A protein surface that mixes oily and charged groups poses an awkward problem: a binder has to cover the hydrophobic parts while compensating any polar group it cuts off from water. This site on a Knr4/Smi1-like domain-containing protein from Bacteroidota was such a surface, with aromatic rings, aliphatic side chains and acidic groups close together. The starting design, a 63-residue minibinder, laid two helices across it.

Target sequence: MKVNEVIDLIKSTYPDSWFKEVNQEWIKEIESKYSELPKNLKTLYNQLGYGGIGPSHYAIHVLMEPEEIYDPLTAKELAGKLIVGDDFAGCCYAYDTQDNWQFGYIEHTGEFESLEGVYSDFIDFLRALATNEKE

Starting binder: SLAKLIEDILKLIEVVLKKILIVIKENGGDIDDPDVQQMIKNYLSKLVKKIIEMIEKYLKEEQ

This is the structural model for those sequences.
Amino acid sequence: MKVNEVIDLIKSTYPDSWFKEVNQEWIKEIESKYSELPKNLKTLYNQLGYGGIGPSHYAIHVLMEPEEIYDPLTAKELAGKLIVGDDFAGCCYAYDTQDNWQFGYIEHTGEFESLEGVYSDFIDFLRALATNEKE
Amino acid sequence: SLAKLIEDILKLIEVVLKKILIVIKENGGDIDDPDVQQMIKNYLSKLVKKIIEMIEKYLKEEQ
């Protein structure tokens, strides 16, 4: 499913969602520090932005680094994980920029679990959320 | 153990509170923005539900 189709599905399924523009200078700063974002992720930020999906389902974040959320030791162990969303609780969704940008999640304890083979990327996760297929 | 549960709850609280601070920061510190306020309410509401769930699970497993 294309990014624009997932965006439309989110908005129609969760009409109470809200989104704001992403600061493009922040995206450029992240890309200078890591590497160019996956095309689907960049398209998501350019066409949708960041914000809240539904009344309390998920948040799409403006690219966060682990040191913003976790204690210094945990953040060091998560080096290279780039956080793109969360479930409004303890779980964050992230890309592993040091391992082919594989998609996964981080438990509140700071342990990364790959979702490779379950969801191809964050956009595929959002598609599953919007169709009630997330597991 | 109860000590492990308390430690997990405290870690969860810290993570969620830091996410709230980031949401405020992403909006330029504008805590009067209704979208920011709603997002903070969502974080706090889910935190309470998650903590209750963790406690209930612990009590059920303790027999």

Nothing here was measured in a laboratory; both the structures and the effects on binding were computed. Each mutant was compared with the template, the best design up to that point, and its mutations were kept only if it became the new template.

## Mutant 1: V15→F

V15, on the binder's first helix, rested against the target's I69 and Y70. Replacing it with phenylalanine was predicted to diminish binding. The ring reached farther, to target G90 and C92, while binder K19 lost its hydrogen bonds to the backbone of target A89 and C91 and found target H61 instead. The ring may have disturbed its polar neighbor without offering enough in return.

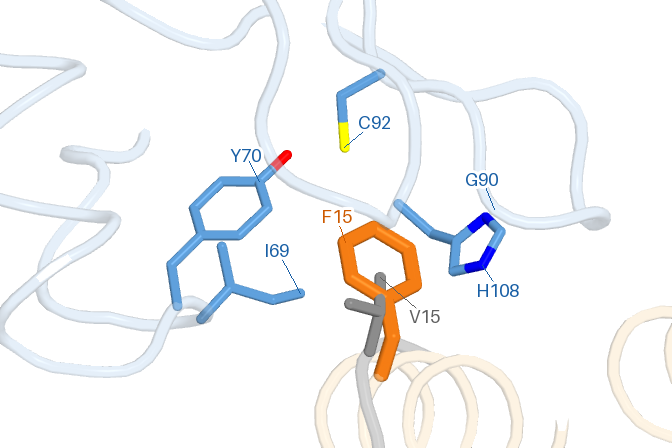
V15→F near target I69, Y70, G90 and C92, with the old side chain in gray, the new one in orange and target residues in blue. Throughout, dashed lines are the polar contacts of just the one model drawn; some don't hold up in repeat predictions, and the text doesn't count them.

## Mutant 2: V15→I/N42→R

Isoleucine at position 15 came with arginine in place of second-helix N42, which hydrogen-bonded to the backbone of target P55 and touched S56 and F88. Predicted binding stayed about the same. I15 lay against target Y70 and H108, and R42 kept the backbone bond, so both seemed to be adequate substitutes.

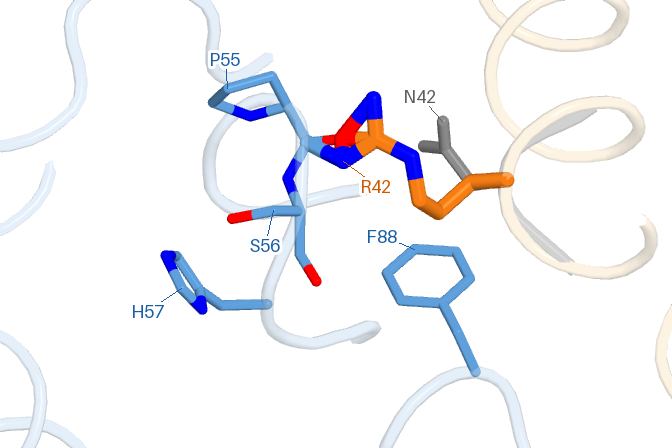
N42→R beside target P55, S56, H57 and F88.

## Mutant 3: D8→E/M39→D

Binder D8 only grazed target H108 and T109, whereas M39, on the second helix, leaned on the rings of target W18 and F88. The pair of mutations left expected binding essentially unchanged. D39 still met both rings and hydrogen-bonded to W18, perhaps offsetting the cost of putting a charge in oily surroundings.

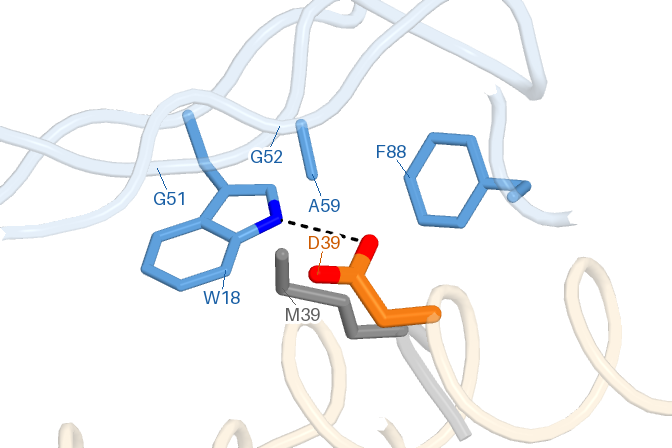
M39→D with target W18, A59 and F88.

## Mutant 4: Y43→D

Y43, on the second helix, hydrogen-bonded to target H61 and D86 and lay against D86 and F88. Aspartate here was predicted to diminish binding. It still touched F88, but lost the hydrogen bonds and brought a negative charge close to D86. Lost bonding and repulsion probably both contributed.

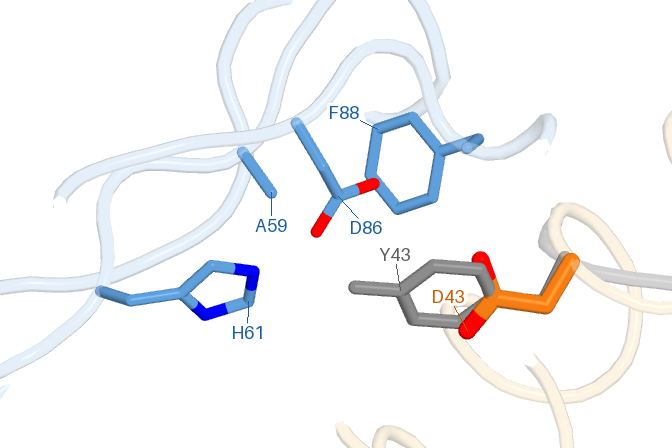
Y43→D among target A59, H61, D86 and F88.

## Mutant 5: N42→Y

This mutation changed only N42, the binder's link to the backbone of target P55. It made little difference to modelled binding. Tyrosine preserved that bond and spread over target P55, S56 and F88, suggesting that there was room for a ring but little reward for one.

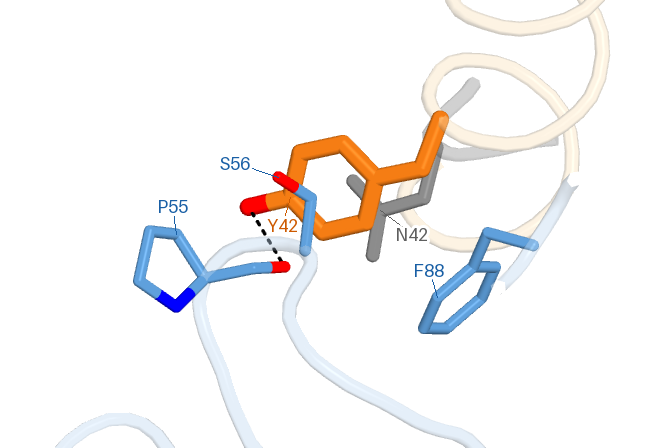
N42→Y next to target P55, S56 and F88.

## Mutant 6: D8→Y

D8 sat early in the first helix, just within reach of target H108 and T109. With tyrosine there, predicted binding held roughly steady. The ring settled on T109, while contacts elsewhere were both gained and lost. The position seemed too peripheral to matter much.

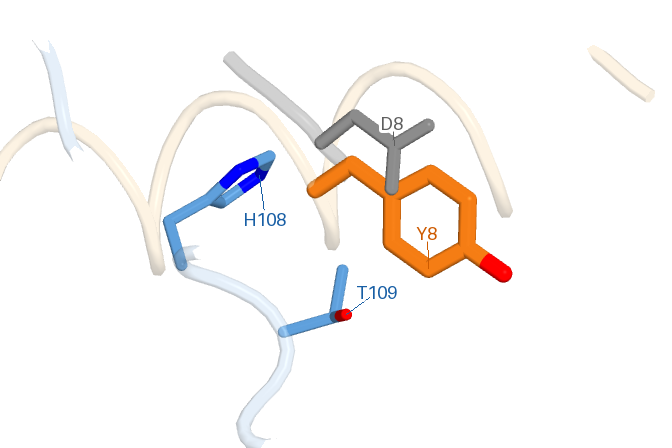
D8→Y near target H108 and T109.

## Mutant 7: E26→Q/N42→S/K46→V

Two more hydrogen-bonding residues changed alongside N42. First-helix E26 bonded to target Y50 and the V62 backbone, and second-helix K46 to the backbone of target S56 and D87. Binding was predicted to remain much as before. Q26 preserved the glutamate's bonds, S42 bonded to target S56, and V46 lay against target F88 and A89. The lysine's bonds thus appeared replaceable.

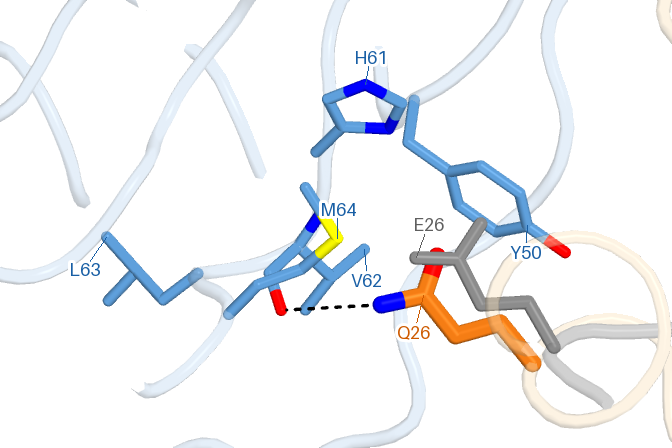
E26→Q with target Y50, H61, V62 and M64.

## Mutant 8: V15→Y/D35→F

Rings replaced V15, beside target I69 and Y70, and second-helix D35, beside target W18. The computed effect on binding was negligible. Binder K19 lost its backbone bonds, as it had with F15, but Y15 hydrogen-bonded to target D86, and F35 spread from W18 across target F19, K20, Y50 and G51. Either gain might have compensated for the bulk at position 15.

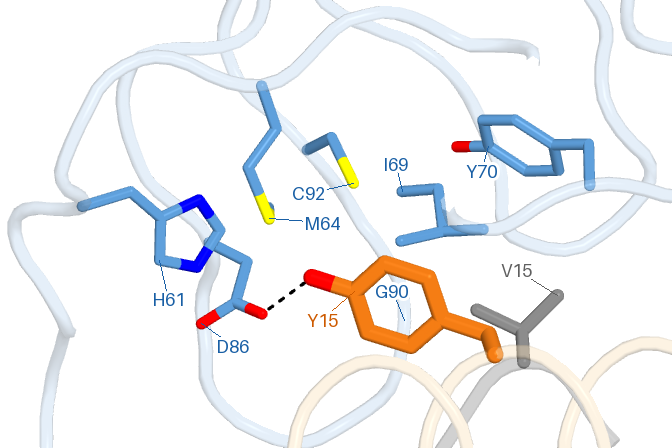
V15→Y among target I69, Y70, D86, G90 and C92.

## Mutant 9: D8→Q/D33→W/K46→S

D33, in the binder's loop, formed a salt bridge with target K20. It changed together with peripheral D8 and backbone-bonding K46, and predicted binding hardly moved. W33 only brushed K20, Q8 remained marginal, and S46 touched target F88 and A89. Neither the bridge nor the bonds from K46 looked essential.

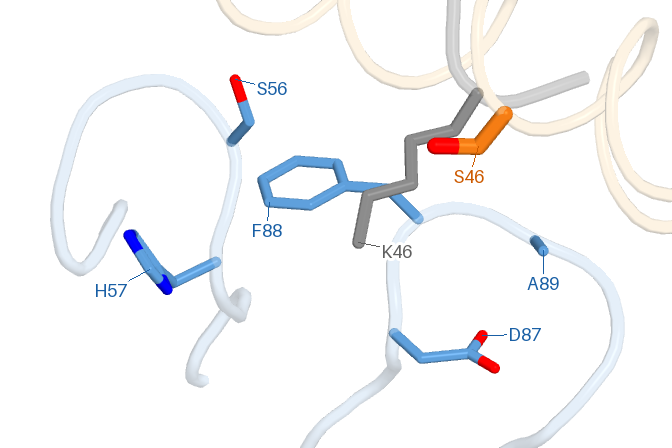
K46→S beside target S56, D87, F88 and A89.

## Mutant 10: V23→L/D33→N

First-helix V23 made glancing contact with target H61, while D33 paired with target K20. Mutating both had no appreciable effect on expected binding. Neither new side chain held a lasting contact with the target, which suggested that the originals had contributed little.

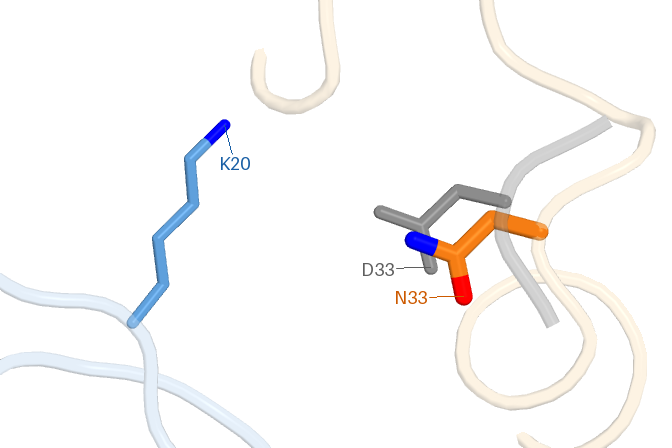
D33→N near target K20.

## Mutant 11: Y43→A/K46→F

Binder Y43 and K46 both leaned on target F88, the tyrosine also bonding to H61 and D86 and the lysine to nearby target backbone. This combination was predicted to diminish binding. No reliable bound arrangement emerged, so the new contacts were unknown. Losing the tyrosine was a plausible cause, given Y43→D, but F46 could have shared the blame.

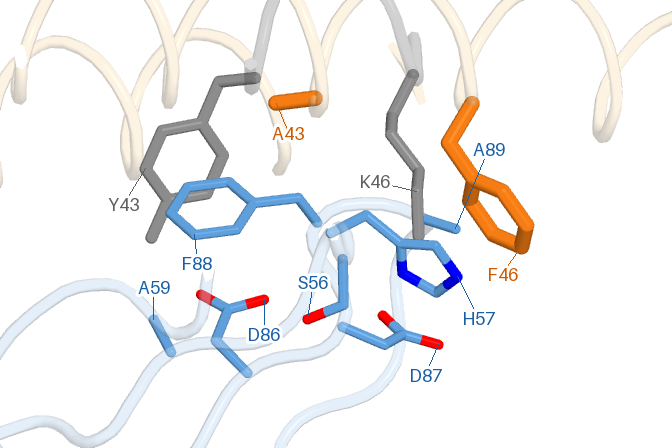
Y43→A/K46→F with target S56, D86, D87, F88 and A89.

## Mutant 12: D33→A

Here D33, the loop's salt-bridge partner for target K20, changed alone. Modelled binding was about equal to the template's. Alanine made no persistent target contact, giving more direct evidence that the bridge was dispensable. Ion pairs often contribute little when water competes for both charges.

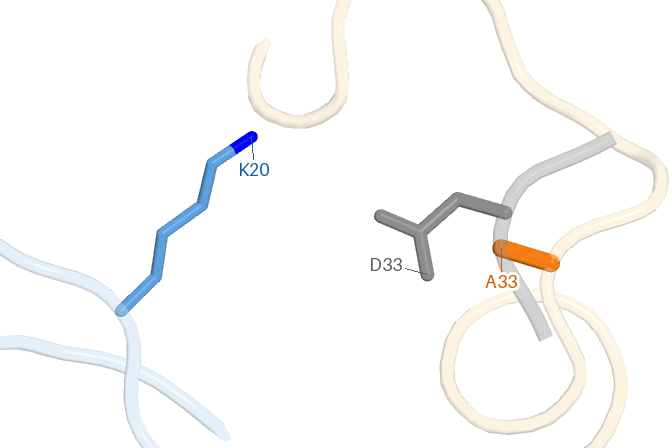
D33→A near target K20.

## Mutant 13: K11→R

First-helix K11 formed a salt bridge with target D71, hydrogen-bonded to T74 and touched H108 and T109. Arginine was predicted to leave binding largely unaltered. It gave up D71 and T74, instead resting on T109 and bonding to its backbone. This edge of the site apparently accepted either arrangement.

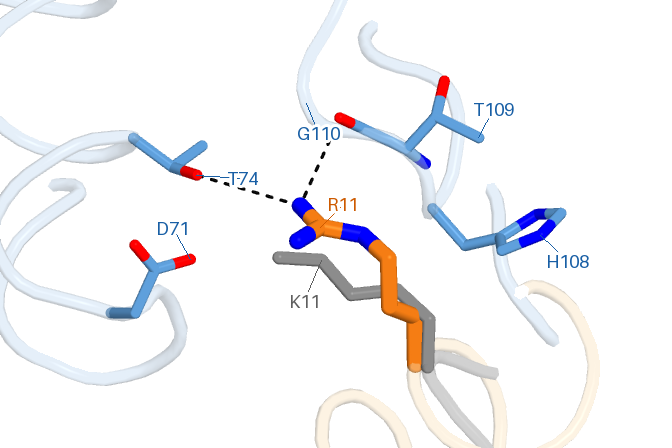
K11→R among target D71, T74, H108 and T109.

## Mutant 14: N42→M/Y43→H

These neighbors supplied hydrogen bonds, N42 to the backbone of target P55 and Y43 to target H61 and D86. Predicted binding diminished when both were replaced. The binder could not be placed with confidence, leaving no contacts to interpret. Since position 42 had tolerated varied side chains, the likelier problem was histidine, perhaps too short to do the tyrosine's job.

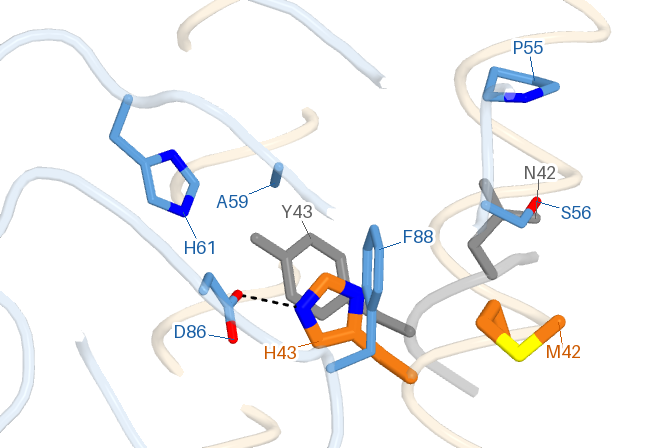
N42→M/Y43→H with target P55, S56, H61, D86 and F88.

## Mutant 15: D35→H/K46→G/Q63→N

Binder D35 touched target W18, K46 bonded to the backbone of target S56 and D87, and terminal Q63 had no stable target contact. Together, the mutations were predicted to boost binding, and this mutant became the template.

H35 stayed on W18, G46 only skimmed target F88 and A89, and N63 remained free. Elsewhere, binder M54 reached target H108 and binder K11 bonded to the T109 backbone, while the D33 salt bridge disappeared. These contacts offered no clear explanation, and no single mutation could take the credit.

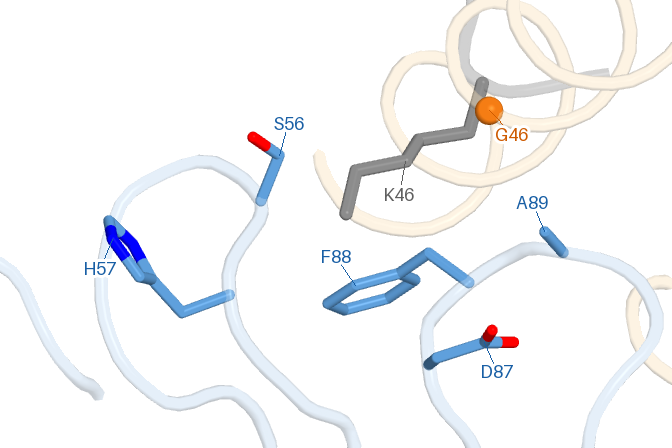
K46→G beside target S56, D87, F88 and A89.

## Mutant 16: I22→V/H35→D

In the new template, first-helix I22 lay against target M64 and E68, and H35 against target W18. Shortening the first and reverting the second produced no real change in predicted binding. V22 kept only M64, D35 touched target W18 and K20, and the D33 bridge returned. This hinted that histidine was not essential to the previous gain, although H35 stayed in the template.

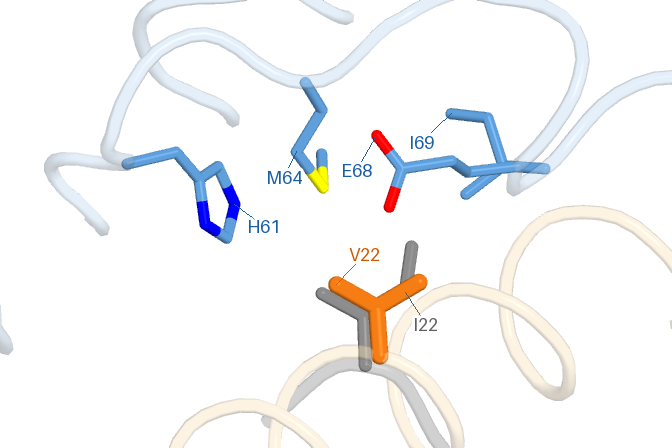
I22→V near target H61, M64, E68 and I69.

## Mutant 17: K19→L

First-helix K19 pressed against target D86 and hydrogen-bonded to the backbone of A89 and C91. Its starting salt bridge with D86 was absent in this template. Leucine was predicted to boost binding and was carried forward.

L19 gave up the hydrogen bonds and nestled against target I69, D86 and C92. Burying a lysine means stripping water from its charge, and its bonds may not have repaid that cost. Leucine could occupy this partly oily spot without the penalty.

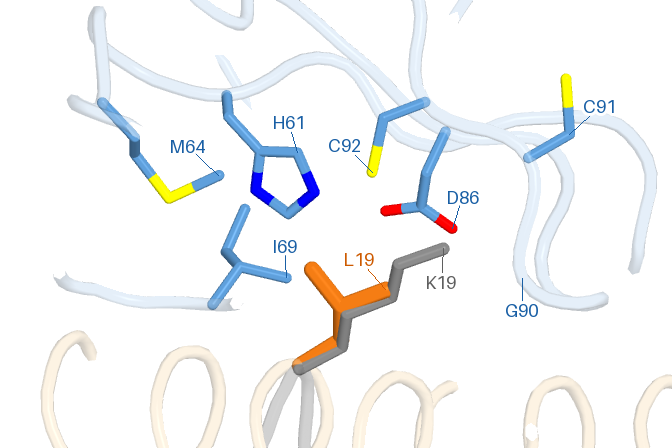
K19→L among target I69, D86, C91 and C92.

## Mutant 18: I22→A/N42→A

Alanine replaced both I22, which touched target M64 and E68, and N42, which bonded to the backbone of target P55. The result was a predicted boost in binding, making this the template.

A22 retained M64, A42 stayed against target S56 and F88, and binder Q38 now met P55. Alanine favors helices, and smaller side chains may also have let the binder settle more comfortably, but neither mutation was tested alone.

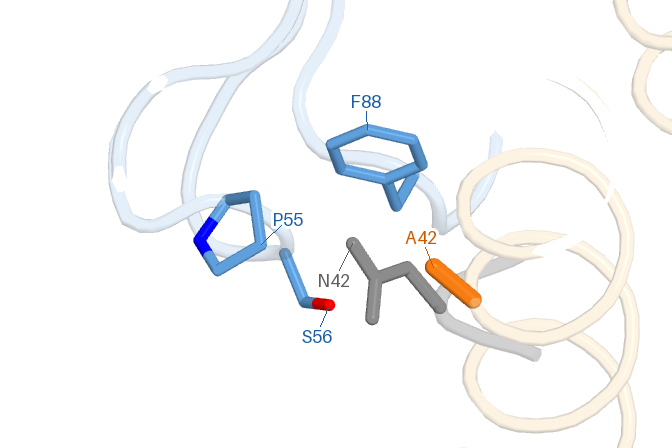
N42→A next to target P55, S56 and F88.

## What the target wants from a binder

Mutant 18 was the best design overall, carrying K19→L/I22→A/D35→H/N42→A/K46→G/Q63→N. Its predicted binding was far better than the starting design's, and its interface was modelled with confidence.

Final binder: SLAKLIEDILKLIEVVLKLILAVIKENGGDIDDPHVQQMIKAYLSGLVKKIIEMIEKYLKEEN

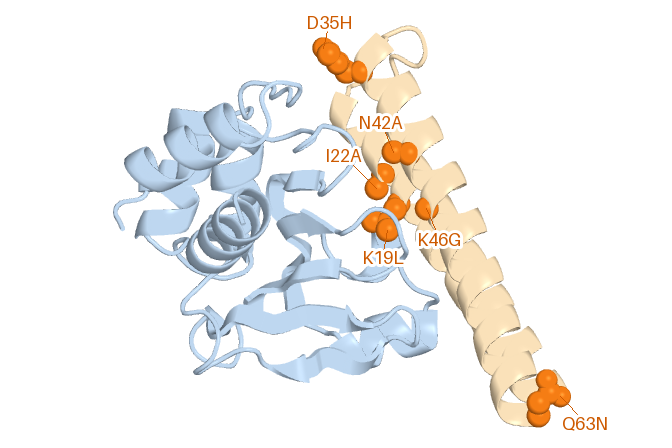
The whole final complex, with the target in pale blue, the binder in pale orange and side chains that differ from the start as orange spheres.

The predictions favored an interface built around target D86, with tyrosine at binder position 43 bonding to that acid and leaning on F88, and leucine rather than lysine at position 19 against target I69 and C92. A modest aliphatic side chain suited position 15, beside target Y70 and H108. Farther out, binder E26 bonded to target Y50, H61 and V62, while binder H35 and M39 covered target W18, though these positions accepted substitutes.

Around that center, the predictions favored small residues: alanine at binder positions 22 and 42 and glycine at 46, each beneficial only as part of a combination as far as was tested. They were largely indifferent to the changes at position 8 and to the salt bridges from positions 11 and 33. The changes they argued against were phenylalanine at position 15 and the replacement of Y43, including by an acid facing target D86.